# A nanobody against a chytrid HSP20-like chaperone

The surface this nanobody covers is built from short strands, a long loop and a helical stretch, and mixes aromatic and aliphatic side chains with charged ones. It belongs to an HSP20-like chaperone from Chytridiomycota incertae sedis, and the sequence may be only one domain of that protein.

Target sequence: MLAPTVLWAQRTNEIFITIDLMDIENPTVNLTAEKLYFQGRSLGKDYEVELKFFNKIDPEASKQSITPRNAFFILIKEEKEKEYWPRLLEAKGKLHYLKTDFGRWKDEDDDDDVPNPMEGLDFSQVS

Starting nanobody (VHH, 118 residues): QVQLQESGGGLVQPGGSLRLSCIASGRTSSIDAVGWFRQVPGKERTFVSGIEIDDGDAYYVNSVKGRFTISRDRAKNTVYLQMNSLKPEDTAVYYCAAMEGGRPFRYWGQGTQVTVSS

The predicted pose of the binder on its target:
């Protein structure tokens, strides 16, 4: 199985994750406080990724949306009003599939409620 | 610990081209990504284009796709934004910003003015 491109960004209390696959078929999503697991088929190829987080999220408060364009996740950090995570994953190091979501990234000094219209948040249509 | 300096702005006619440079100095080995942002007076800074430093993967907002090209030269610690087919709505101050170690864009340049006018 191939690893999909994963885009991510964070806010003070949220993590945004985009699995950059179109027309996902037969998705499997397992979200726990410690990880996100995704498996699915896109354009005739099978993809799989496991993201073991740097710190914990609240899966019951978190949301997901799978559309023809991508799979999008809004993960709610378990600890609120803490400094940004130094990285998405528990493990150090660079992964070729993990990329910055420039349209959703804001620094800690500019973390206000103004949405980033360029990347378009897919208004939490799922759960 | 990281300083960014933009250059390459100026006055150009519609349809013209400019190439912006963002030169990084200091502890540049920790930079994961560089983004270009632009700001029109009285409005918030908005994303234009970004690049992952290690593999060169590029990202663009829809309004500049096909017209702008971002690239990097790791040996010179420089990121470029080639701006072609410029339009009056591209007029803005352009800033580069760097992400370090998964942290948000912590380092910003001083900005370079781009003016597209006949």
């Amino acid at each position: 199985m191939l690893a999909p491109t994963v885009l991510w960004a964070q806010r003070t209390n949220e993590i945004f994750i985009t699995i950059d696959l179109m027309d996902i078929e037969n998705p499997t999503v397992n979200l726990t406080a410690e990880k996100l697991y995704f498996q699915g088929r896109s354009l005739g190829k099978d993809y799989e990724v496991e993201l073991k987080f740097f710190n914990k999220i609240d899966p019951e408060a978190s949301k997901q949306s799978i559309t023809p364009r991508n799979a999008f996740f809004i993960l709610i950090k378990e600890e609120k009003e803490k400094e940004y995570w130094p990285r998405l994953l528990e493990a150090k190091g660079k992964l070729h599939y993990l990329k910055t979501d420039f349209g959703r990234w804001k620094d800690e000094d500019d973390d206000d409620d103004v949405p980033n219209p360029m990347e378009g948040l897919d208004f939490s249509q799922v759960s | 610990q990281v300083q960014l300096q933009e250059s390459g702005g100026g006055l150009v006619q519609p349809g013209g081209s400019l190439r912006l440079s963002c030169i990084a100095s200091g502890r540049t080995s920790s930079i994961d990504a560089v983004g270009w942002f632009r700001q029109v007076p009285g409005k918030e800074r908005t994303f234009v284009s970004g690049i992952e430093i290690d593999d060169g993967d590029a990202y663009y907002v829809n309004s500049v796709k096909g017209r702008f090209t971002i690239s990097r030269d790791r040996a010179k610690n420089t990121v470029y934004l080639q701006m072609n087919s410029l339009k009056p709505e591209d007029t803005a101050v352009y800033y580069c910003a760097a992400m370090e170690g998964g942290r948000p864009f912590r380092y910003w340049g001083q900005g370079t003015q781009v003016t597209v006018s006949s």

All structures and binding outcomes here are computed, not measured. Numbering runs sequentially along each chain rather than following an antibody scheme. Edits are always in the binder, and each variant is built on and compared with the current lead. The first lead is the starting nanobody, which has no reliably predicted position on the target.

## Gly50Arg

The short version for Gly50Arg: likely worse binding. The edit puts a long, positive side chain into CDR2 where there was none. Neither version docks convincingly, so there are no contacts to explain the decline. The starting design stays.

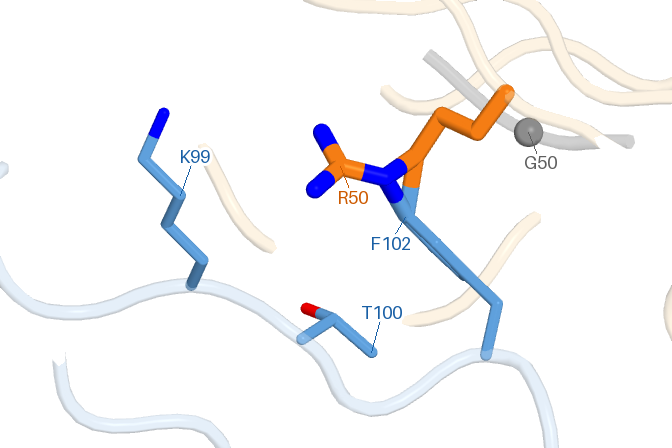
Gly50Arg near target Lys99, Thr100 and Phe102, with the old side chain gray, the new one orange and target residues blue. These views use one predicted model apiece and draw its polar contacts as dashes; some don't hold up in repeat predictions, and the text doesn't count them.

## Asp32Glu/Gly35Asp/Gly102Ser

With Asp32Glu/Gly35Asp/Gly102Ser in place, predicted binding falls. CDR1 gets a longer acid and an extra negative charge, and CDR3 a small hydroxyl group. The docking remains uncertain, and no single edit can be blamed. None is kept.

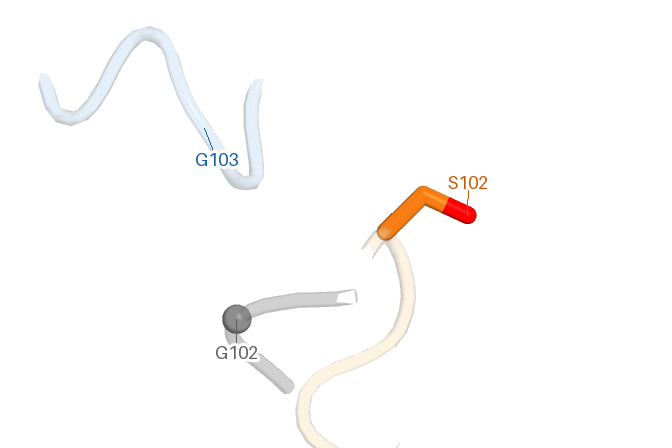
Gly102Ser near target Gly103, with the old binder superimposed on the new pose.

## Glu52Tyr

For the Glu52Tyr variant, the predicted affinity improves, and the binder now takes up a definite position. In CDR2, Tyr52 rests against target Lys99, Thr100 and Phe102 and hydrogen-bonds to the backbone of Thr100. Tyrosine plausibly suits this spot because its ring can cover nonpolar surface while its hydroxyl reaches exposed main chain. This variant becomes the current lead.

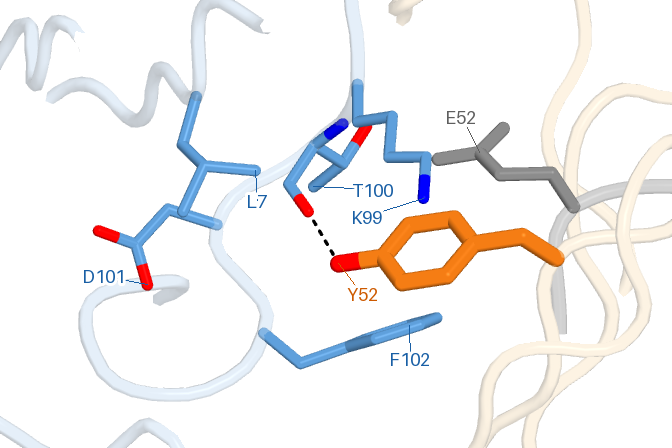
Glu52Tyr with target Leu7, Lys99, Thr100, Asp101 and Phe102.

## Asp57Gly

Upon Asp57Gly, the complex is predicted to form about as readily. Asp57 in CDR2 makes a salt bridge with target Lys99, whereas glycine has no lasting contact. Binder Asp54, however, switches its salt bridge from target Lys94 to Lys99, which may offset the loss. The lead keeps Asp57.

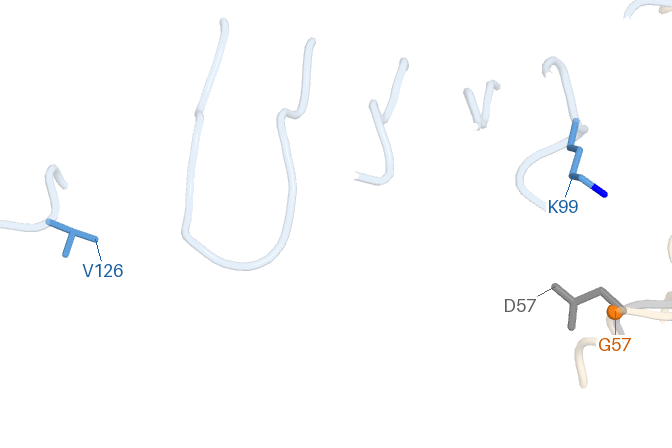
Asp57Gly with target Lys99 and Val126.

## Gly102Lys

Predicted binding verdict for Gly102Lys: much worsened. Gly102 in CDR3 only grazes target Trp8 and Pro86, and with lysine there the binder no longer docks reliably. A long, positive side chain may be hard to accommodate near target Arg87 and Lys92. The edit is dropped.

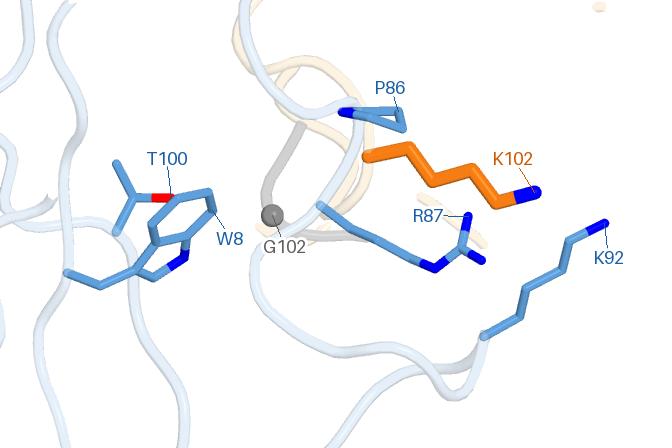
Gly102Lys, laid onto the earlier design's pose, with target Trp8, Pro86, Arg87, Lys92 and Thr100.

## Ile51Val/Tyr59Phe/Gly102Lys

The short version for Ile51Val/Tyr59Phe/Gly102Lys: likely far worse binding. In the lead's CDR2, Ile51 brushes target Phe102, and Tyr59 lies against target Phe102 and Gly103. The variant has no dependable pose. Since Gly102Lys does this alone, the result says little about the conservative CDR2 edits, except that they do not rescue it. The lead is unchanged.

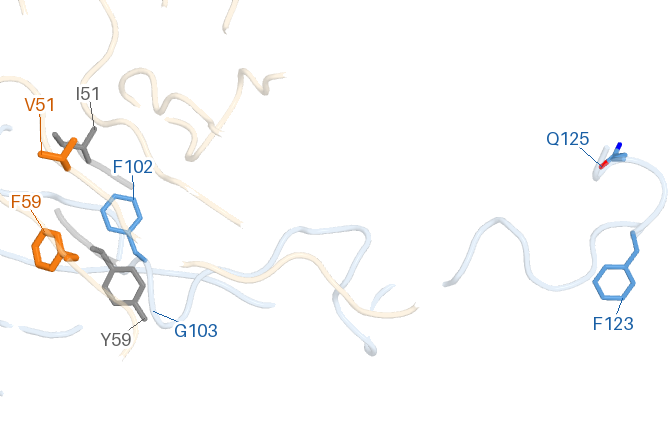
Tyr59Phe and Ile51Val with target Phe102, Gly103, Phe123 and Gln125.

## Arg103Glu

With Arg103Glu in place, predicted binding rises. Arg103 in CDR3 leans on target Pro86 but brings its positive charge close to target Arg87. Glutamate keeps the proline contact and also settles against Arg87. No salt bridge appears, so relief of repulsion is the likelier explanation. The edit joins Glu52Tyr in the current lead.

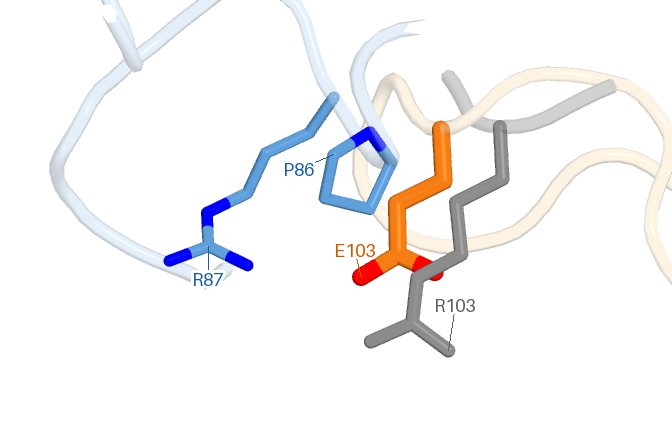
Arg103Glu with target Pro86 and Arg87.

## Gly102Asn

For the Gly102Asn variant, the modelled affinity improves. The glycine in the current lead offers a backbone hydrogen bond to target Trp8. In a shifted pose, Asn102 instead nestles against target Arg87, Leu89 and Leu98, pairs backbone to backbone with Leu88, and hydrogen-bonds to the main chain of Leu88, Leu89 and Ala91. A short, neutral amide can both donate and accept hydrogen bonds, which may be why it suits this loop where lysine does not.

Binder Met99 also gains contact with target Phe102 and Trp105, and Tyr52 bonds to the Phe102 backbone, although binder Asp54 loses its salt bridge with target Lys94. The edit is carried forward.

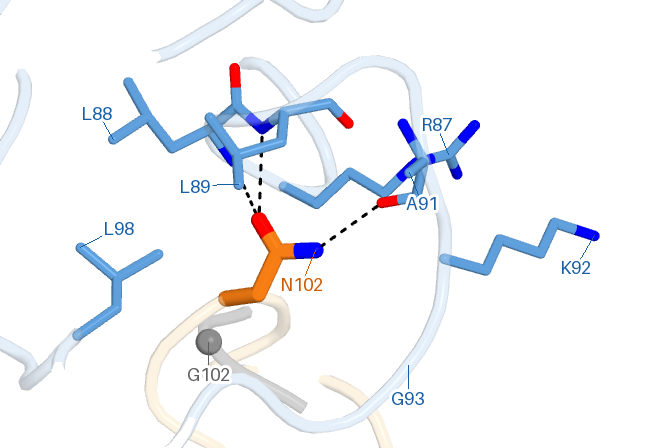
Gly102Asn with target Arg87, Leu88, Leu89, Ala91, Lys92, Gly93 and Leu98.

## Glu100Pro

Upon Glu100Pro, the complex is predicted to form less readily. Glu100 in CDR3 only skims target Gly93, Lys94 and Thr100, and proline makes no persistent contact. The binder moves, taking Met99 off target Phe102 and Trp105 and breaking Tyr52's bond to the Phe102 backbone. Proline restricts the main chain, so the cost may come from reshaping this version of the loop. The lead keeps Glu100.

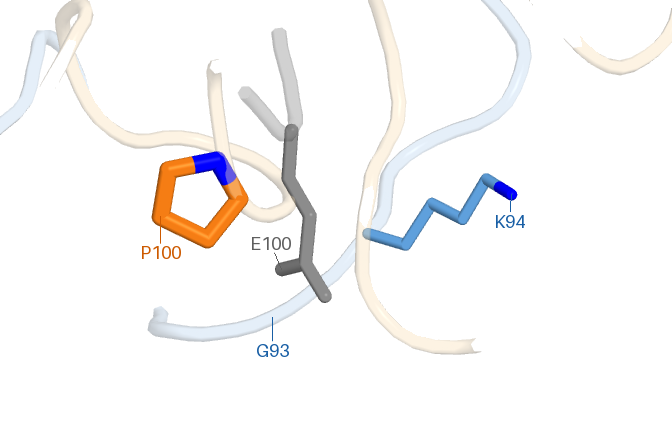
Glu100Pro with target Gly93 and Lys94.

## Met99Trp

Predicted binding verdict for Met99Trp: worsened. Met99 in CDR3 touches both target Phe102 and Trp105, while tryptophan lies against Thr100 and Phe102. As the pose adjusts, binder Pro104 also leaves target Trp105, and Tyr52 loses its bond to the Phe102 backbone. With these neighbours, the rigid ring seems to fit less well than flexible methionine. The edit is not kept.

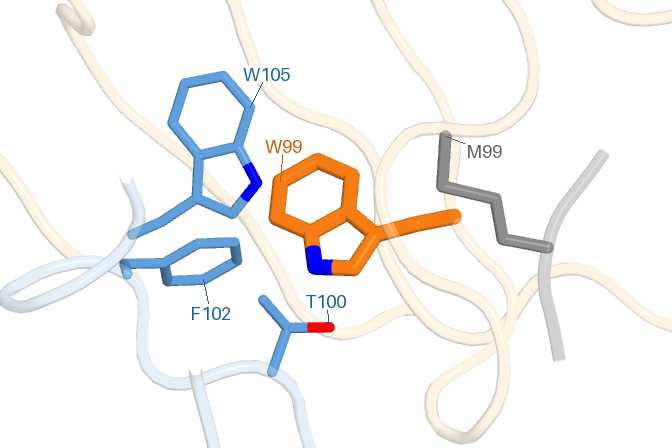
Met99Trp with target Thr100, Phe102 and Trp105.

## Gly101Leu

The short version for Gly101Leu: likely far worse binding. Gly101 in CDR3 hydrogen-bonds through its backbone to target Trp8. Leucine trades that bond for contact with target Gly93 and Lys94, and the binder shifts. Its Asn102 lets go of target Leu89 and Ala91, and its Met99 of Trp105. Glycine probably lets the loop approach more closely than a bulky residue can, and it stays.

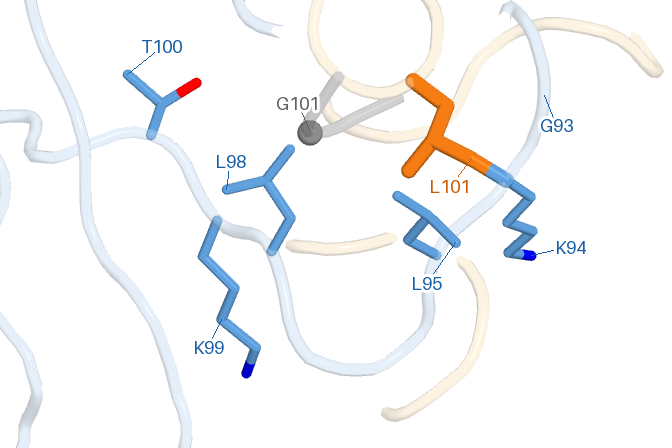
Gly101Leu with target Gly93, Lys94, Leu95, Leu98, Lys99 and Thr100.

## Ser30Gln/Tyr52Asn/Asp54Trp

With Ser30Gln/Tyr52Asn/Asp54Trp in place, predicted binding falls sharply. Position 30 in CDR1 just grazes target Lys94 either way. In CDR2, Asn52 hardly reaches target Phe102 and lacks the tyrosine's bonds to the Thr100 and Phe102 backbone. Trp54 leans on target Lys99, where aspartate forms a salt bridge. The pose changes too, and binder Met99 and Pro104 come off target Trp105. Either CDR2 edit could be costly, but this variant cannot separate them. All are discarded.

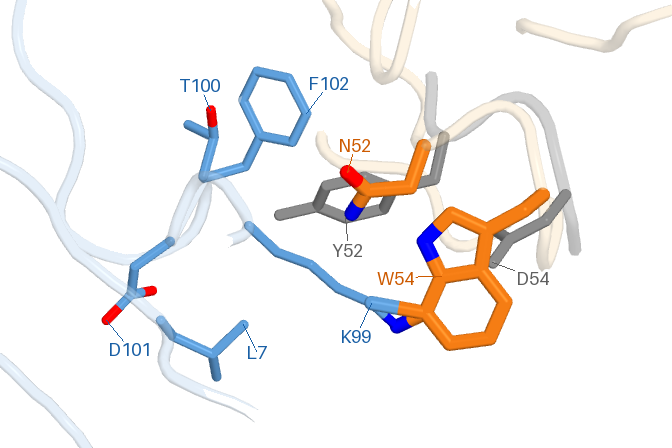
Tyr52Asn and Asp54Trp with target Leu7, Lys99, Thr100, Asp101 and Phe102.

## Asp54Trp

For the Asp54Trp variant, the computed affinity declines steeply. The salt bridge with target Lys99 gives way to packing against target Lys94 and His96. The binder is displaced, losing Ala33's contact with target Phe102, Tyr52's bond to that residue's backbone and Tyr59's contact with target Gly103. A small acid appears to suit this lysine-rich edge better than a large ring. This edit alone could account for much of the previous decline, and the lead keeps Asp54.

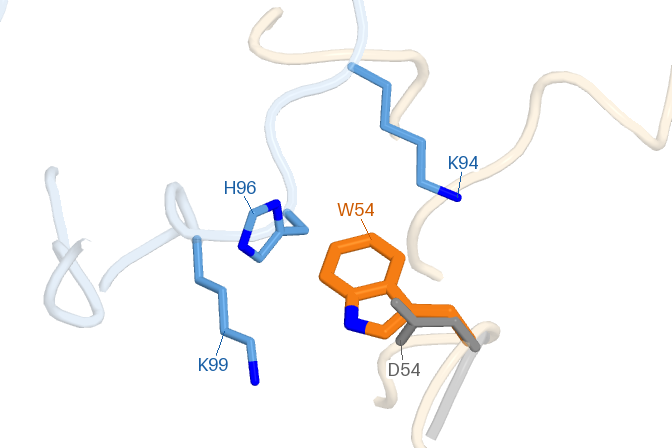
Asp54Trp with target Lys94, His96 and Lys99, the old binder superimposed on the new pose.

## Ala33Gln/Met99Trp/Glu100Pro

Upon Ala33Gln/Met99Trp/Glu100Pro, the complex is predicted to form far more readily. Ala33 in CDR1 touches only target Phe102. In a shifted pose, glutamine extends across target Lys99, Thr100 and Phe102 and hydrogen-bonds to both the backbone and side chain of Thr100. In CDR3, Trp99 gives up methionine's contact with target Trp105 but stays on Phe102 and also bonds to Thr100, while Pro100 sits against target Gly93 and Lys94. Binder Gly101 adds a backbone bond to target Thr100, and binder Asp32 packs against target Lys94.

Met99Trp and Glu100Pro each lower predicted binding alone, so their effect evidently depends on context. Gln33 may support a pose in which they fit, but it is never tested separately, and the gain belongs to the combination. All three edits enter the current lead.

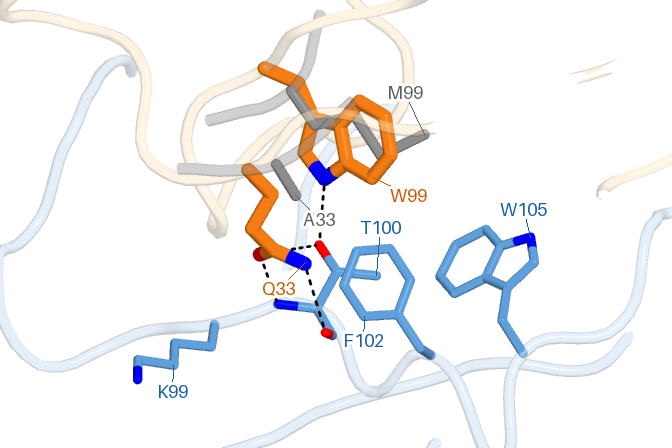
Ala33Gln and Met99Trp with target Lys99, Thr100, Phe102 and Trp105.

## Asp32Val

Predicted binding verdict for Asp32Val: much worsened. Asp32 in CDR1 both packs against target Lys94 and forms a salt bridge with it. Valine keeps only the packing, suggesting that the charge is what matters. Binder Pro100 also loses target Lys94, Gln33 loses target Lys99, and Tyr52 no longer bonds to the target's Phe102 backbone. Aspartate is retained.

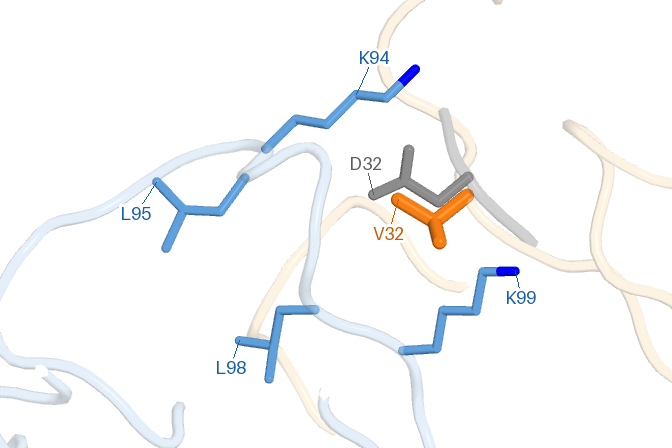
Asp32Val with target Lys94, Leu95, Leu98 and Lys99.

## Tyr59His

The short version for Tyr59His: likely no change in binding. Tyr59 in CDR2 covers target Phe102 and Gly103, and the smaller histidine ring reaches only Phe102. The Gly103 contact therefore seems dispensable here. With no clear gain, the lead keeps tyrosine.

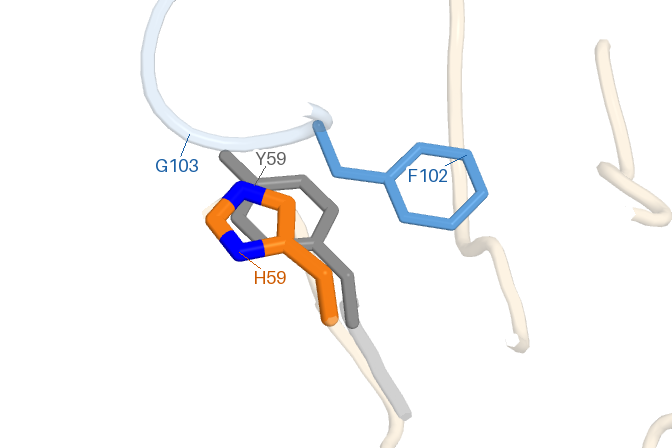
Tyr59His with target Phe102 and Gly103.

## Gly50His

With Gly50His in place, predicted binding falls sharply. Gly50 in CDR2 lies just within reach of target Phe102, and with histidine there the binder has no reliable pose. The ring may take up space that the phenylalanine needs. Arginine also fares worse at this position, consistent with little room for bulk. Glycine stays.

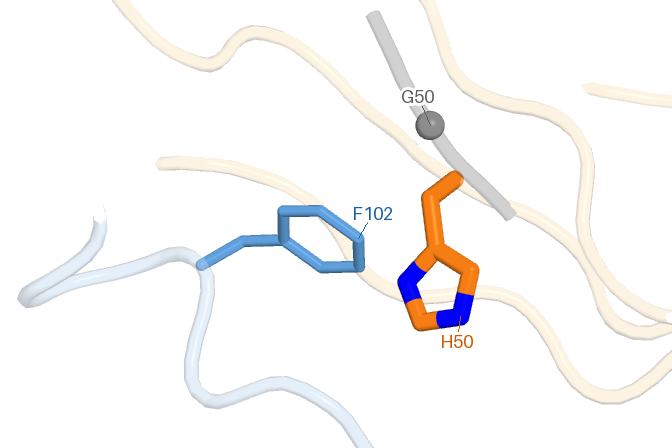
Gly50His with target Phe102.

## The final design

The best design overall carries Ala33Gln/Glu52Tyr/Met99Trp/Glu100Pro/Gly102Asn/Arg103Glu. It is predicted to bind far better than the starting nanobody, with a confidently modelled interface.

Final sequence: QVQLQESGGGLVQPGGSLRLSCIASGRTSSIDQVGWFRQVPGKERTFVSGIYIDDGDAYYVNSVKGRFTISRDRAKNTVYLQMNSLKPEDTAVYYCAAWPGNEPFRYWGQGTQVTVSS

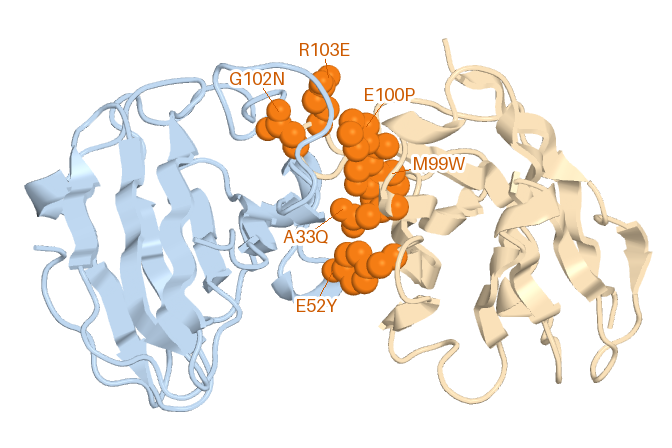
The whole final complex, with the target pale blue, the binder pale orange and side chains that differ from the start as orange spheres.

## What this target wants from a binder

The predictions favor surrounding target Phe102 with rings and hydrogen-bonding to nearby Thr100. Binder Tyr52 and Gln33 do both, as does Trp99, while Phe47 and Tyr59 add packing on the phenylalanine. Histidine is tolerated at position 59. Gln33, Trp99 and Pro100 are supported only as a set.

Along the target loop from Arg87 to Gly93, the models favor a compact amide at binder position 102 to engage exposed backbone, and glutamate over arginine at 103. Glycine at binder position 101 bonds to target Trp8 and Thr100, while binder Pro104 and Phe105 cover target Trp105.

The target's lysines are predicted to prefer acidic partners: binder Asp32 for Lys94, and binder Asp54, joined by Asp55, for Lys99. Binder Asp57 appears dispensable in the early lead where it is tested.

The predictions argue against bulky side chains at binder positions 50 and 101, positive charge at 102 or 103, and hydrophobic replacements for the acids at 32 and 54.